Interviewer: The target is a GIY-YIG domain-containing protein from Candidatus Kuenenbacteria: MSYKVYLLKSELDNTYYIGYTGDIENRLEYHNNGKVKYTSKKKPWRLIGYEEYNKENEARWREYTLKHNANEHYKFIKKVAKI

The starting nanobody, numbered sequentially, is: QVQLQESGGGLVQPGGSLRLSCIASGRTSSIAAMGWFRQVPGKERTFVSGIIWSTGITYYVNSVKGRFTISRDRAKNTVYLQMNSLKPEDTAVYYCAAQLTGSTRTYWGQGTQVTVSS

Predicted structure:
Amino acid sequence: MSYKVYLLKSELDNTYYIGYTGDIENRLEYHNNGKVKYTSKKKPWRLIGYEEYNKENEARWREYTLKHNANEHYKFIKKVAKI
Amino acid sequence: QVQLQESGGGLVQPGGSLRLSCIASGRTSSIAAMGWFRQVPGKERTFVSGIIWSTGITYYVNSVKGRFTISRDRAKNTVYLQMNSLKPEDTAVYYCAAQLTGSTRTYWGQGTQVTVSS
Repeated sequence: MSYKVYLLKSELDNTYYIGYTGDIENRLEYHNNGKVKYTSKKKPWRLIGYEEYNKENEARWREYTLKHNANEHYKFIKKVAKI
Repeated sequence: QVQLQESGGGLVQPGGSLRLSCIASGRTSSIAAMGWFRQVPGKERTFVSGIIWSTGITYYVNSVKGRFTISRDRAKNTVYLQMNSLKPEDTAVYYCAAQLTGSTRTYWGQGTQVTVSS
């Protein structure tokens, strides 16, 4: 089982969202069914890409770093969105 | 690549203190974050504390808040974990960890044993 630190892009306003999950297909549907309060107002969301991790704790730590290190946040988006 | 070397582990009585150090070498200009994990035999490594390298923003698991303090010295490429008010439950191998800019890998040290017992 792997964990993914993923990047979503809103089709409504082109903003990005970063999260982590052990089940990317299920998690994307969860966002697009409006079940995540933070992202529900900007659905639908498109999966742009992700980084993979073997362990949940590593994925969670990476997600935290991306949300709190602006340089890493920017680089993650550029890498995953190929821009 | 980055290489991580922990030090400062040992045997201490409950209520005691230890200070762990971890020196990074190699591609240290690319460090985005450093942190500490710990592992009890038969269980997976668990997060203890982390620090964002550029800003110094810290975060802790609830069980160590108020007792452990993470800090860094960027000039020495070193992260520290000050562990106060140690409990037997803190007994574990403590691992230094690093995230590098642009990399999906977690880099690990070899670990240092911390034992808290009477």

Designer: Every structure and binding outcome here is a computed prediction, not a measurement.

Interviewer: In the binder's CDR2 loop, Ile52 rests against the target's Thr65, His68 and Asn69. What does Ile52Lys do to binding?

Designer: It greatly weakens predicted binding, and no reliable complex emerges. A charged lysine is probably hard to accommodate where a compact hydrophobic side chain fits. The starting sequence remains the working design.

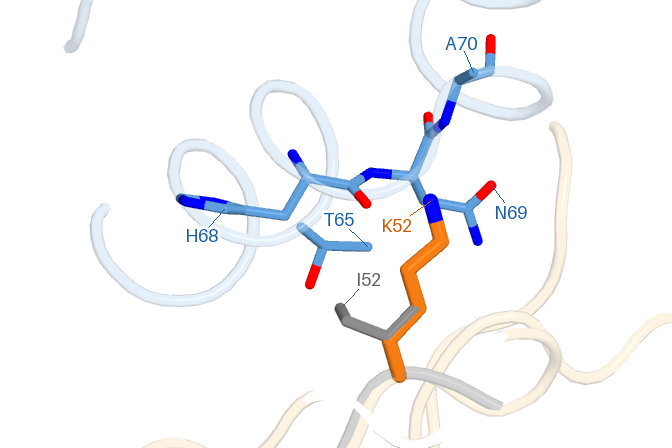
Ile52Lys overlaid on the earlier pose, with the old side chain gray, the new one orange, and target Thr65, His68, Asn69 and Ala70 blue. Throughout, dashed lines are the polar contacts of just the one model drawn; the text counts only contacts that most of the models share.

Interviewer: Nearby, binder Ser54 only grazes target Asn69. Does Ser54Glu undermine what the working design does well?

Designer: No, it keeps pace in the prediction. The glutamate finds no lasting partner on the target, so its charge probably sits in solvent. Ser54 stays.

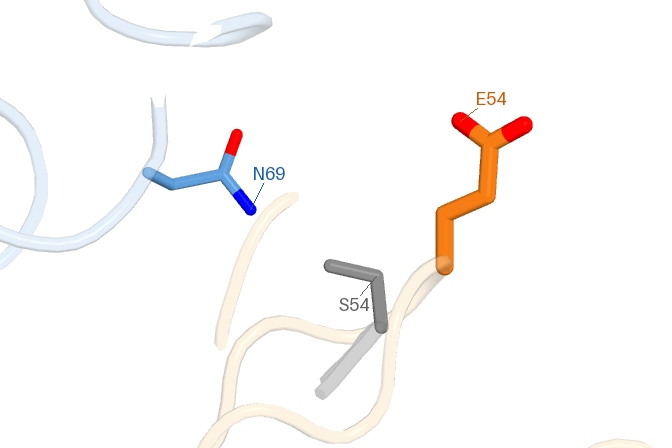
Ser54Glu beside target Asn69.

Interviewer: In CDR3, binder Thr101 hydrogen-bonds to target Glu72 and Lys75. Is the Thr101Met mutant a poorer binder?

Designer: Yes, it is predicted to be poorer, and its placement is uncertain. Methionine is longer and has no hydroxyl, which likely suits those charged partners less well.

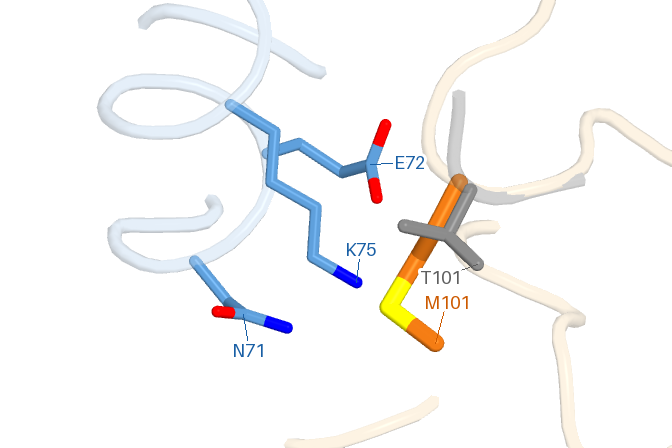
Thr101Met overlaid on the earlier pose, with target Asn71, Glu72 and Lys75.

Interviewer: Binder Gln99, also in CDR3, lies against target Trp61, Arg62 and Thr65, hydrogen-bonding to the threonine. What does Gln99Asp do?

Designer: Predicted binding falls sharply, leaving no trustworthy pose. Shorter and charged, aspartate probably covers this stretch of helix poorly and is costly to strip of water.

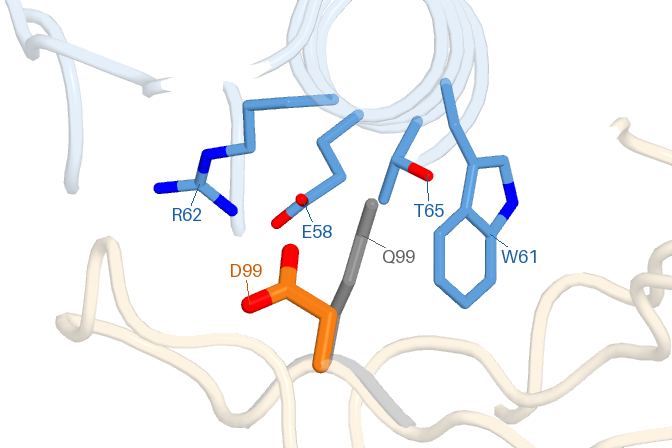
Gln99Asp overlaid on the earlier pose, with target Glu58, Trp61, Arg62 and Thr65.

Interviewer: Back at binder Thr101, with its bonds to target Glu72 and Lys75, does Thr101Ser undermine the working design?

Designer: No, it builds on it, with better predicted binding. Serine keeps both bonds, and backbone hydrogen bonds appear from binder Thr58 to target Tyr64 and binder Gly102 to target Glu72. Shedding a methyl group while keeping the hydroxyl may let the loop settle closer. Thr101Ser is carried forward.

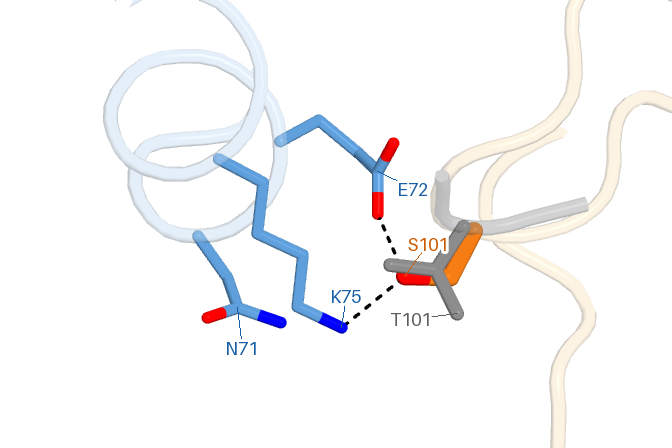
Thr101Ser with target Asn71, Glu72 and Lys75.

Interviewer: Further along CDR3, Thr104 now touches Glu51 and Tyr53 on a target strand. Is the Thr104Pro mutant a poorer binder?

Designer: No, it is modelled as a better one. Proline still meets Glu51 and gains a backbone hydrogen bond to Tyr53. Binder Ser103 gains one to target Arg62, though binder Thr58 loses its bond to target Tyr64. Proline's ring may hold the loop in a shape that suits the new bonds. Thr104Pro joins the working design.

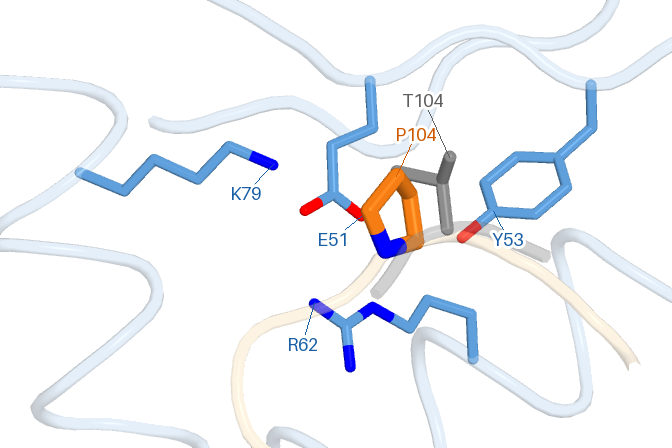
Thr104Pro with target Glu51, Tyr53, Arg62 and Lys79.

Interviewer: Binder Ser101 hydrogen-bonds to target Glu72 and Lys75. What does Ser101Tyr do to binding?

Designer: It is expected to weaken binding severely, and no dependable arrangement is found. Tyrosine has a hydroxyl too, but at the end of a large ring, probably too far out to replace serine's.

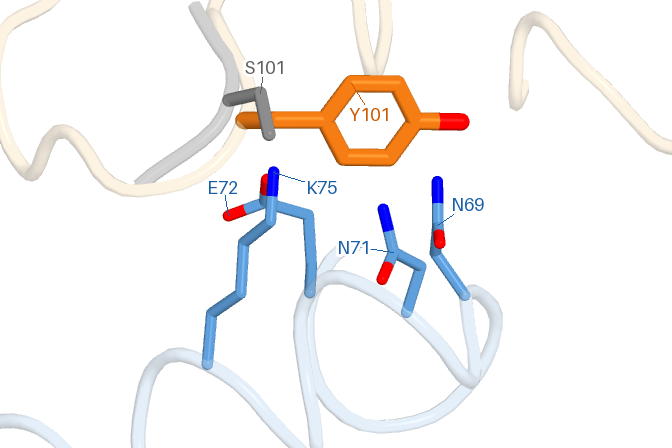
Ser101Tyr with target Asn69, Asn71, Glu72 and Lys75.

Interviewer: Binder Gln99 currently contacts target Trp61 and Thr65, still hydrogen-bonding to the latter. Does Gln99Leu undermine the interface?

Designer: No, predicted binding stays about level. Leucine gives up the hydrogen bond but lies against target Trp61, Arg62 and Thr65, while binder Thr106 gains contact with that tryptophan. Nonpolar packing seems able to compensate for the bond. With no clear gain, the change is not adopted.

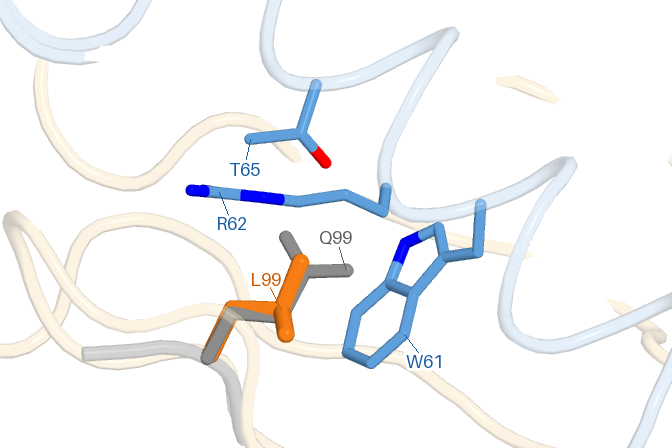
Gln99Leu with target Trp61, Arg62 and Thr65.

Interviewer: Binder Ser103 has a backbone hydrogen bond to target Arg62. Is the Ser103Ala mutant a poorer binder?

Designer: Yes, the prediction is poorer. Alanine makes no consistent target contact, and binder Pro104 loses its backbone bond to target Tyr53. Although both lost bonds involve backbone, serine's side chain may support the loop shape that allows them.

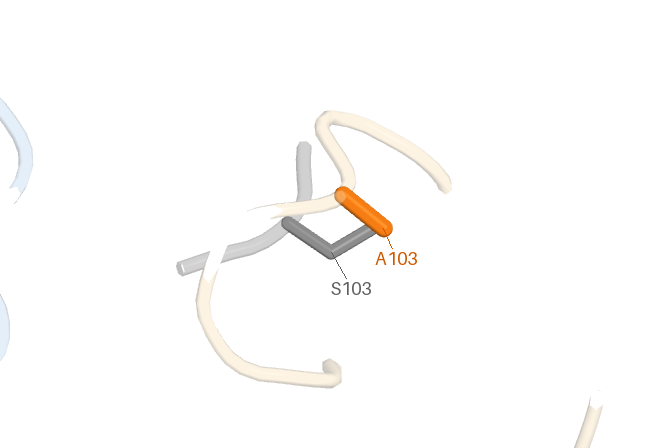
Ser103Ala, with no target residue near enough to draw.

Interviewer: Ala98, in the binder's CDR3, just brushes target Trp61. What does Ala98Leu do?

Designer: It weakens computed binding. Leucine still hardly reaches Trp61, although binder Thr106 picks up contact there. The contacts don't explain the decline; perhaps the added bulk disturbs the base of the loop.

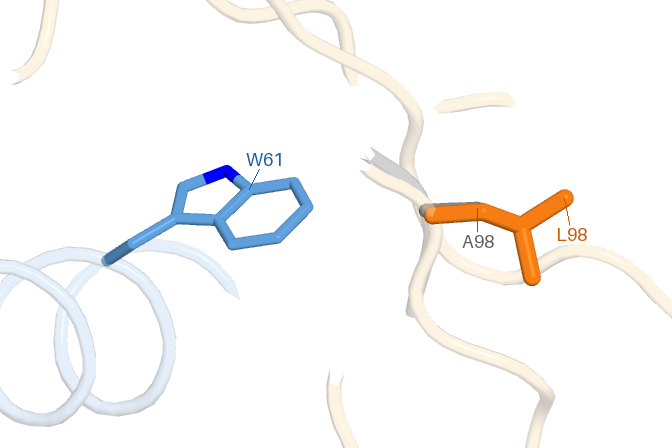
Ala98Leu beside target Trp61.

Interviewer: Returning to binder Gln99, against target Trp61 and Thr65, does Gln99Tyr undermine the working design?

Designer: Yes, badly, according to the prediction, which gives no credible pose. Either the ring or its hydroxyl may be hard to accommodate in this design, but this mutant cannot tell us which.

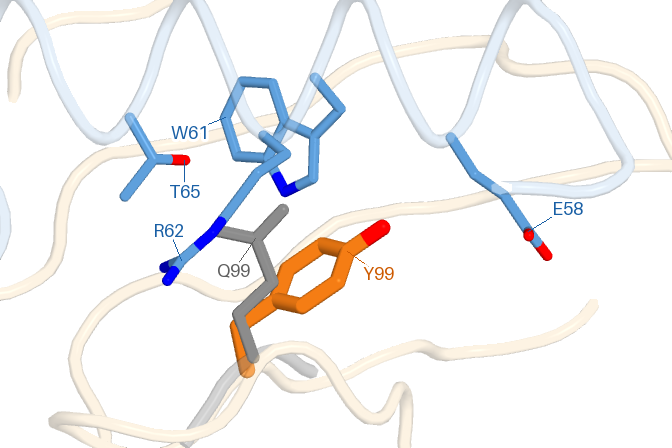
Gln99Tyr with target Glu58, Trp61, Arg62 and Thr65.

Interviewer: With the same glutamine and the same contacts as the starting point, is Gln99Val a poorer binder?

Designer: Yes, it is predicted to be far poorer, with no well-defined placement. Since leucine is tolerated, hydrophobicity alone seems insufficient. Valine is shorter and branches next to the backbone, so it may fall short of the target helix or distort the loop.

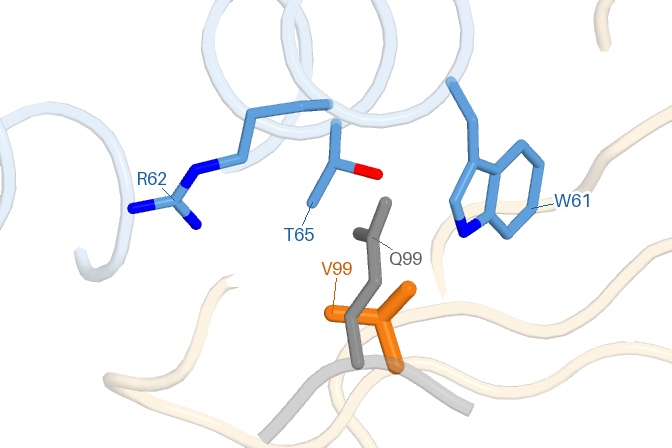
Gln99Val with target Trp61, Arg62 and Thr65.

Interviewer: What does Ser101Met do, replacing the binder serine that bonds to target Glu72 and Lys75?

Designer: It greatly weakens modelled binding. Methionine leans on Glu72, but both hydrogen bonds are gone. Together with the other changes here, that suggests a need for a hydroxyl on a small side chain.

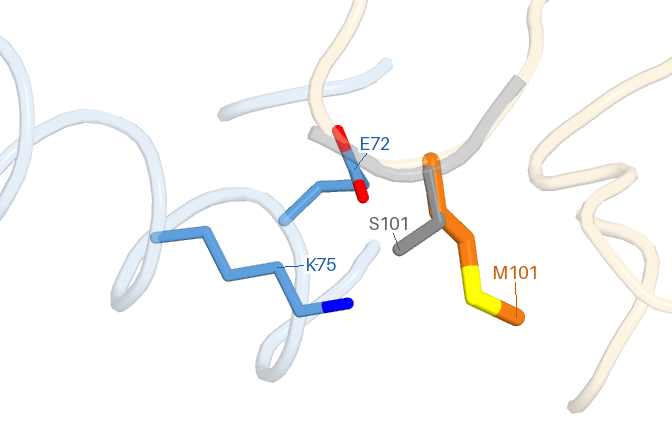
Ser101Met with target Glu72 and Lys75.

Interviewer: Gly35, in the binder's CDR1, makes only glancing contact with target Trp61. Does Gly35Arg undermine the interface?

Designer: Yes, predicted binding drops steeply, and the complex has no reliable arrangement. Glycine's lack of a side chain may leave room for the tryptophan, which a long, charged arginine would crowd.

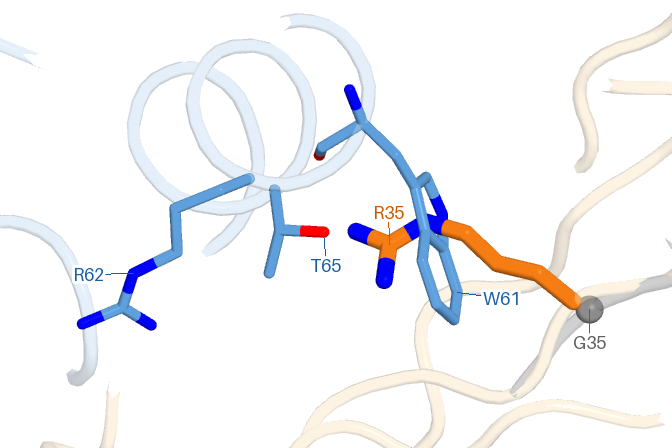
Gly35Arg overlaid on the earlier pose, with target Trp61, Arg62 and Thr65.

Interviewer: Binder Pro104 touches target Glu51 and has a backbone bond to target Tyr53. Is the Pro104His mutant a poorer binder?

Designer: Yes, it is computed to be poorer. Histidine keeps both interactions and even adds packing against Tyr53, so contacts don't account for the result. Losing proline's backbone restraint is a plausible cause.

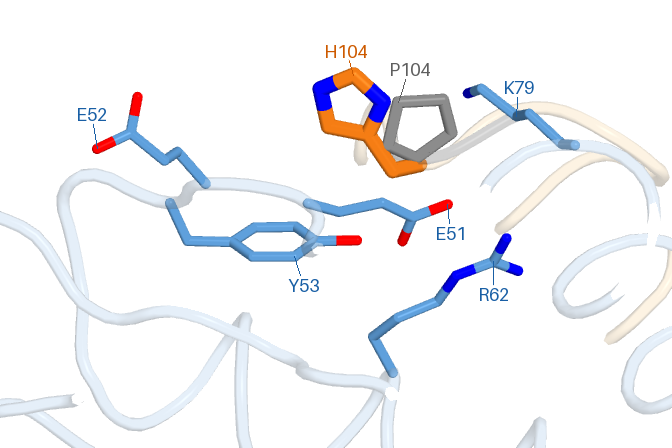
Pro104His with target Glu51, Glu52, Tyr53, Arg62 and Lys79.

Interviewer: At the start of CDR3, binder Ala97 sits against target Trp61. What does Ala97Ser do to binding?

Designer: It causes a large predicted loss. Serine has no steady hold on the target, and binder Ser103 loses its backbone bond to target Arg62. A hydroxyl is probably unwelcome where a plain methyl group meets the aromatic ring.

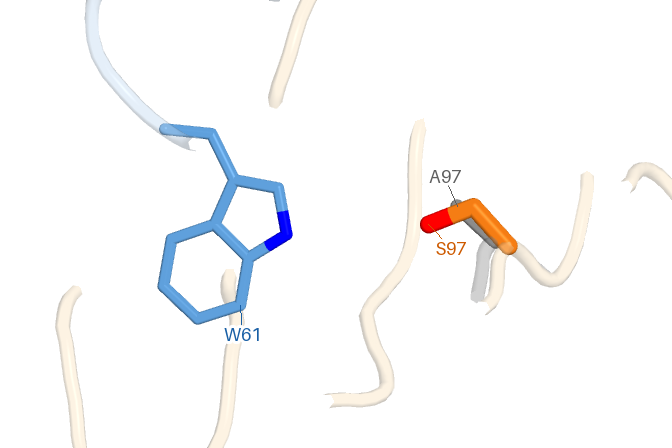
Ala97Ser beside target Trp61.

Interviewer: Thr106, in the binder's CDR3, only skims target Tyr53, Glu58 and Trp61. Does Thr106Ile undermine the working design?

Designer: No, it is predicted to improve on it. Isoleucine packs against all three, and binder Gln99 gains a hydrogen bond to target Arg62. The larger, nonpolar side chain probably fills space near the two aromatic rings that threonine leaves open. Thr106Ile is carried forward.

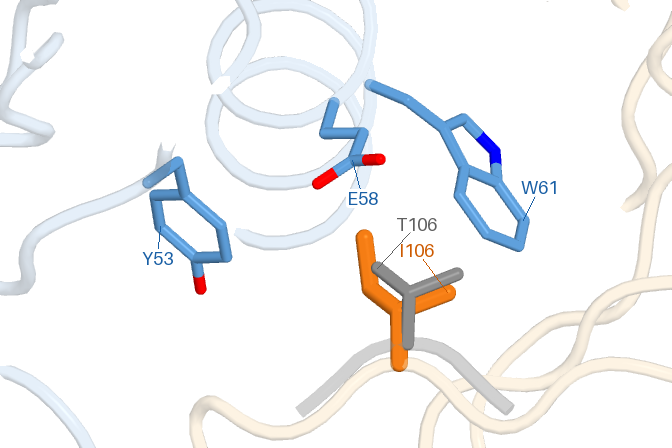
Thr106Ile with target Tyr53, Glu58 and Trp61.

Interviewer: Binder Pro104 still meets target Glu51 and keeps its backbone bond to target Tyr53. Is the Pro104Tyr mutant a poorer binder?

Designer: Yes, it is expected to bind less well. Tyrosine makes the same contacts, so they offer no explanation. As with histidine, I suspect that proline's rigidity matters more than added surface.

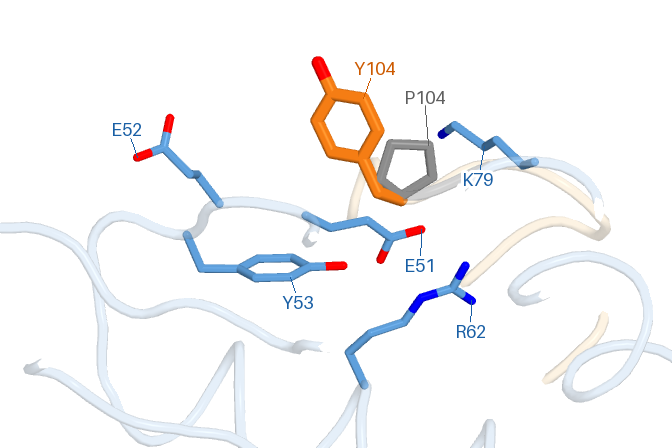
Pro104Tyr with target Glu51, Glu52, Tyr53, Arg62 and Lys79.

Interviewer: Binder Gln99 now lies against target Trp61, Arg62 and Thr65, hydrogen-bonding to the arginine and threonine. What does Gln99Phe do?

Designer: It strengthens predicted binding and is kept. Phenylalanine contacts the same residues without those hydrogen bonds, and binder Thr58 regains its backbone bond to target Tyr64. A broad nonpolar ring may cover this helix better. Tyrosine's poor showing could then reflect its hydroxyl, but that mutant has Thr106 rather than Ile106 in the binder, so the comparison is imperfect.

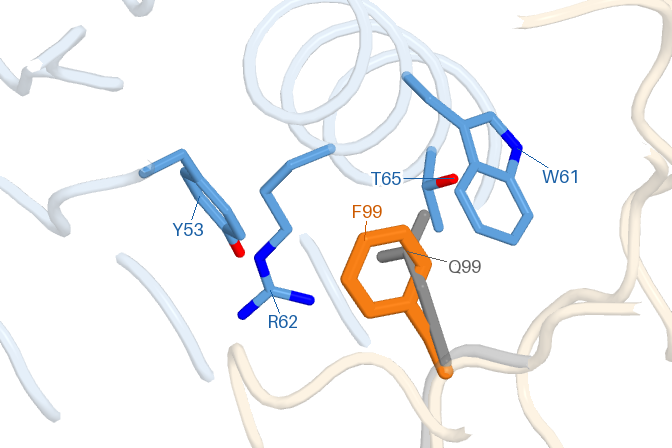
Gln99Phe with target Tyr53, Trp61, Arg62 and Thr65.

Interviewer: Which design comes out best overall?

Designer: Thr101Ser+Thr104Pro+Thr106Ile+Gln99Phe, which is predicted to bind far better than the start and has a confidently modelled interface. Its sequence is: QVQLQESGGGLVQPGGSLRLSCIASGRTSSIAAMGWFRQVPGKERTFVSGIIWSTGITYYVNSVKGRFTISRDRAKNTVYLQMNSLKPEDTAVYYCAAFLSGSPRIYWGQGTQVTVSS

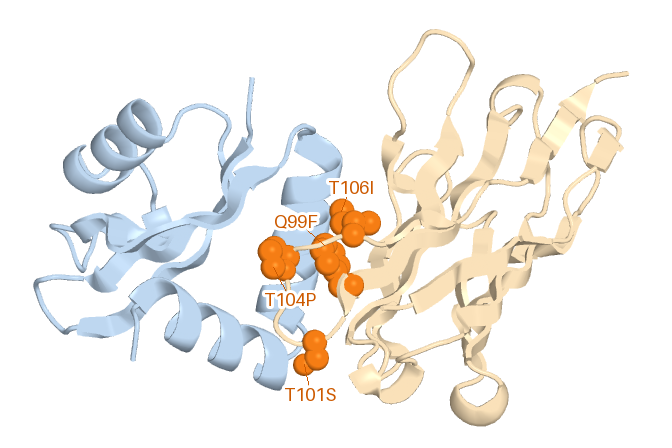
The whole final complex, with the target pale blue, the binder pale orange and the changed side chains as orange spheres.

Interviewer: So what does this target want from a binder?

Designer: The predictions favor a nonpolar surround for target Trp61, supplied by binder Phe37, Phe47, Ala97, Phe99 and Ile106. Further along that target helix, they favor hydrophobic Ile52 on the binder. The target's charged Glu72 and Lys75 are best served by a small hydroxyl-bearing residue, binder Ser101. Binder Ser103 and Pro104 appear to shape CDR3 for backbone bonds to target Arg62 and Tyr53.

Other contacts complete the modelled interface, though no mutant tests them. They include binder Glu44 in a salt bridge with target Lys55, binder Tyr59 with target Arg60 and Tyr64, and binder Trp108 against target Glu58.

On the binder, the predictions argue against lysine at 52, bulk at 35, 98 or 101, a hydroxyl at 97, and giving up Ser103 or Pro104. At 99 they disfavor aspartate, valine and tyrosine, tolerate glutamine and leucine, and prefer phenylalanine, at least alongside Ile106.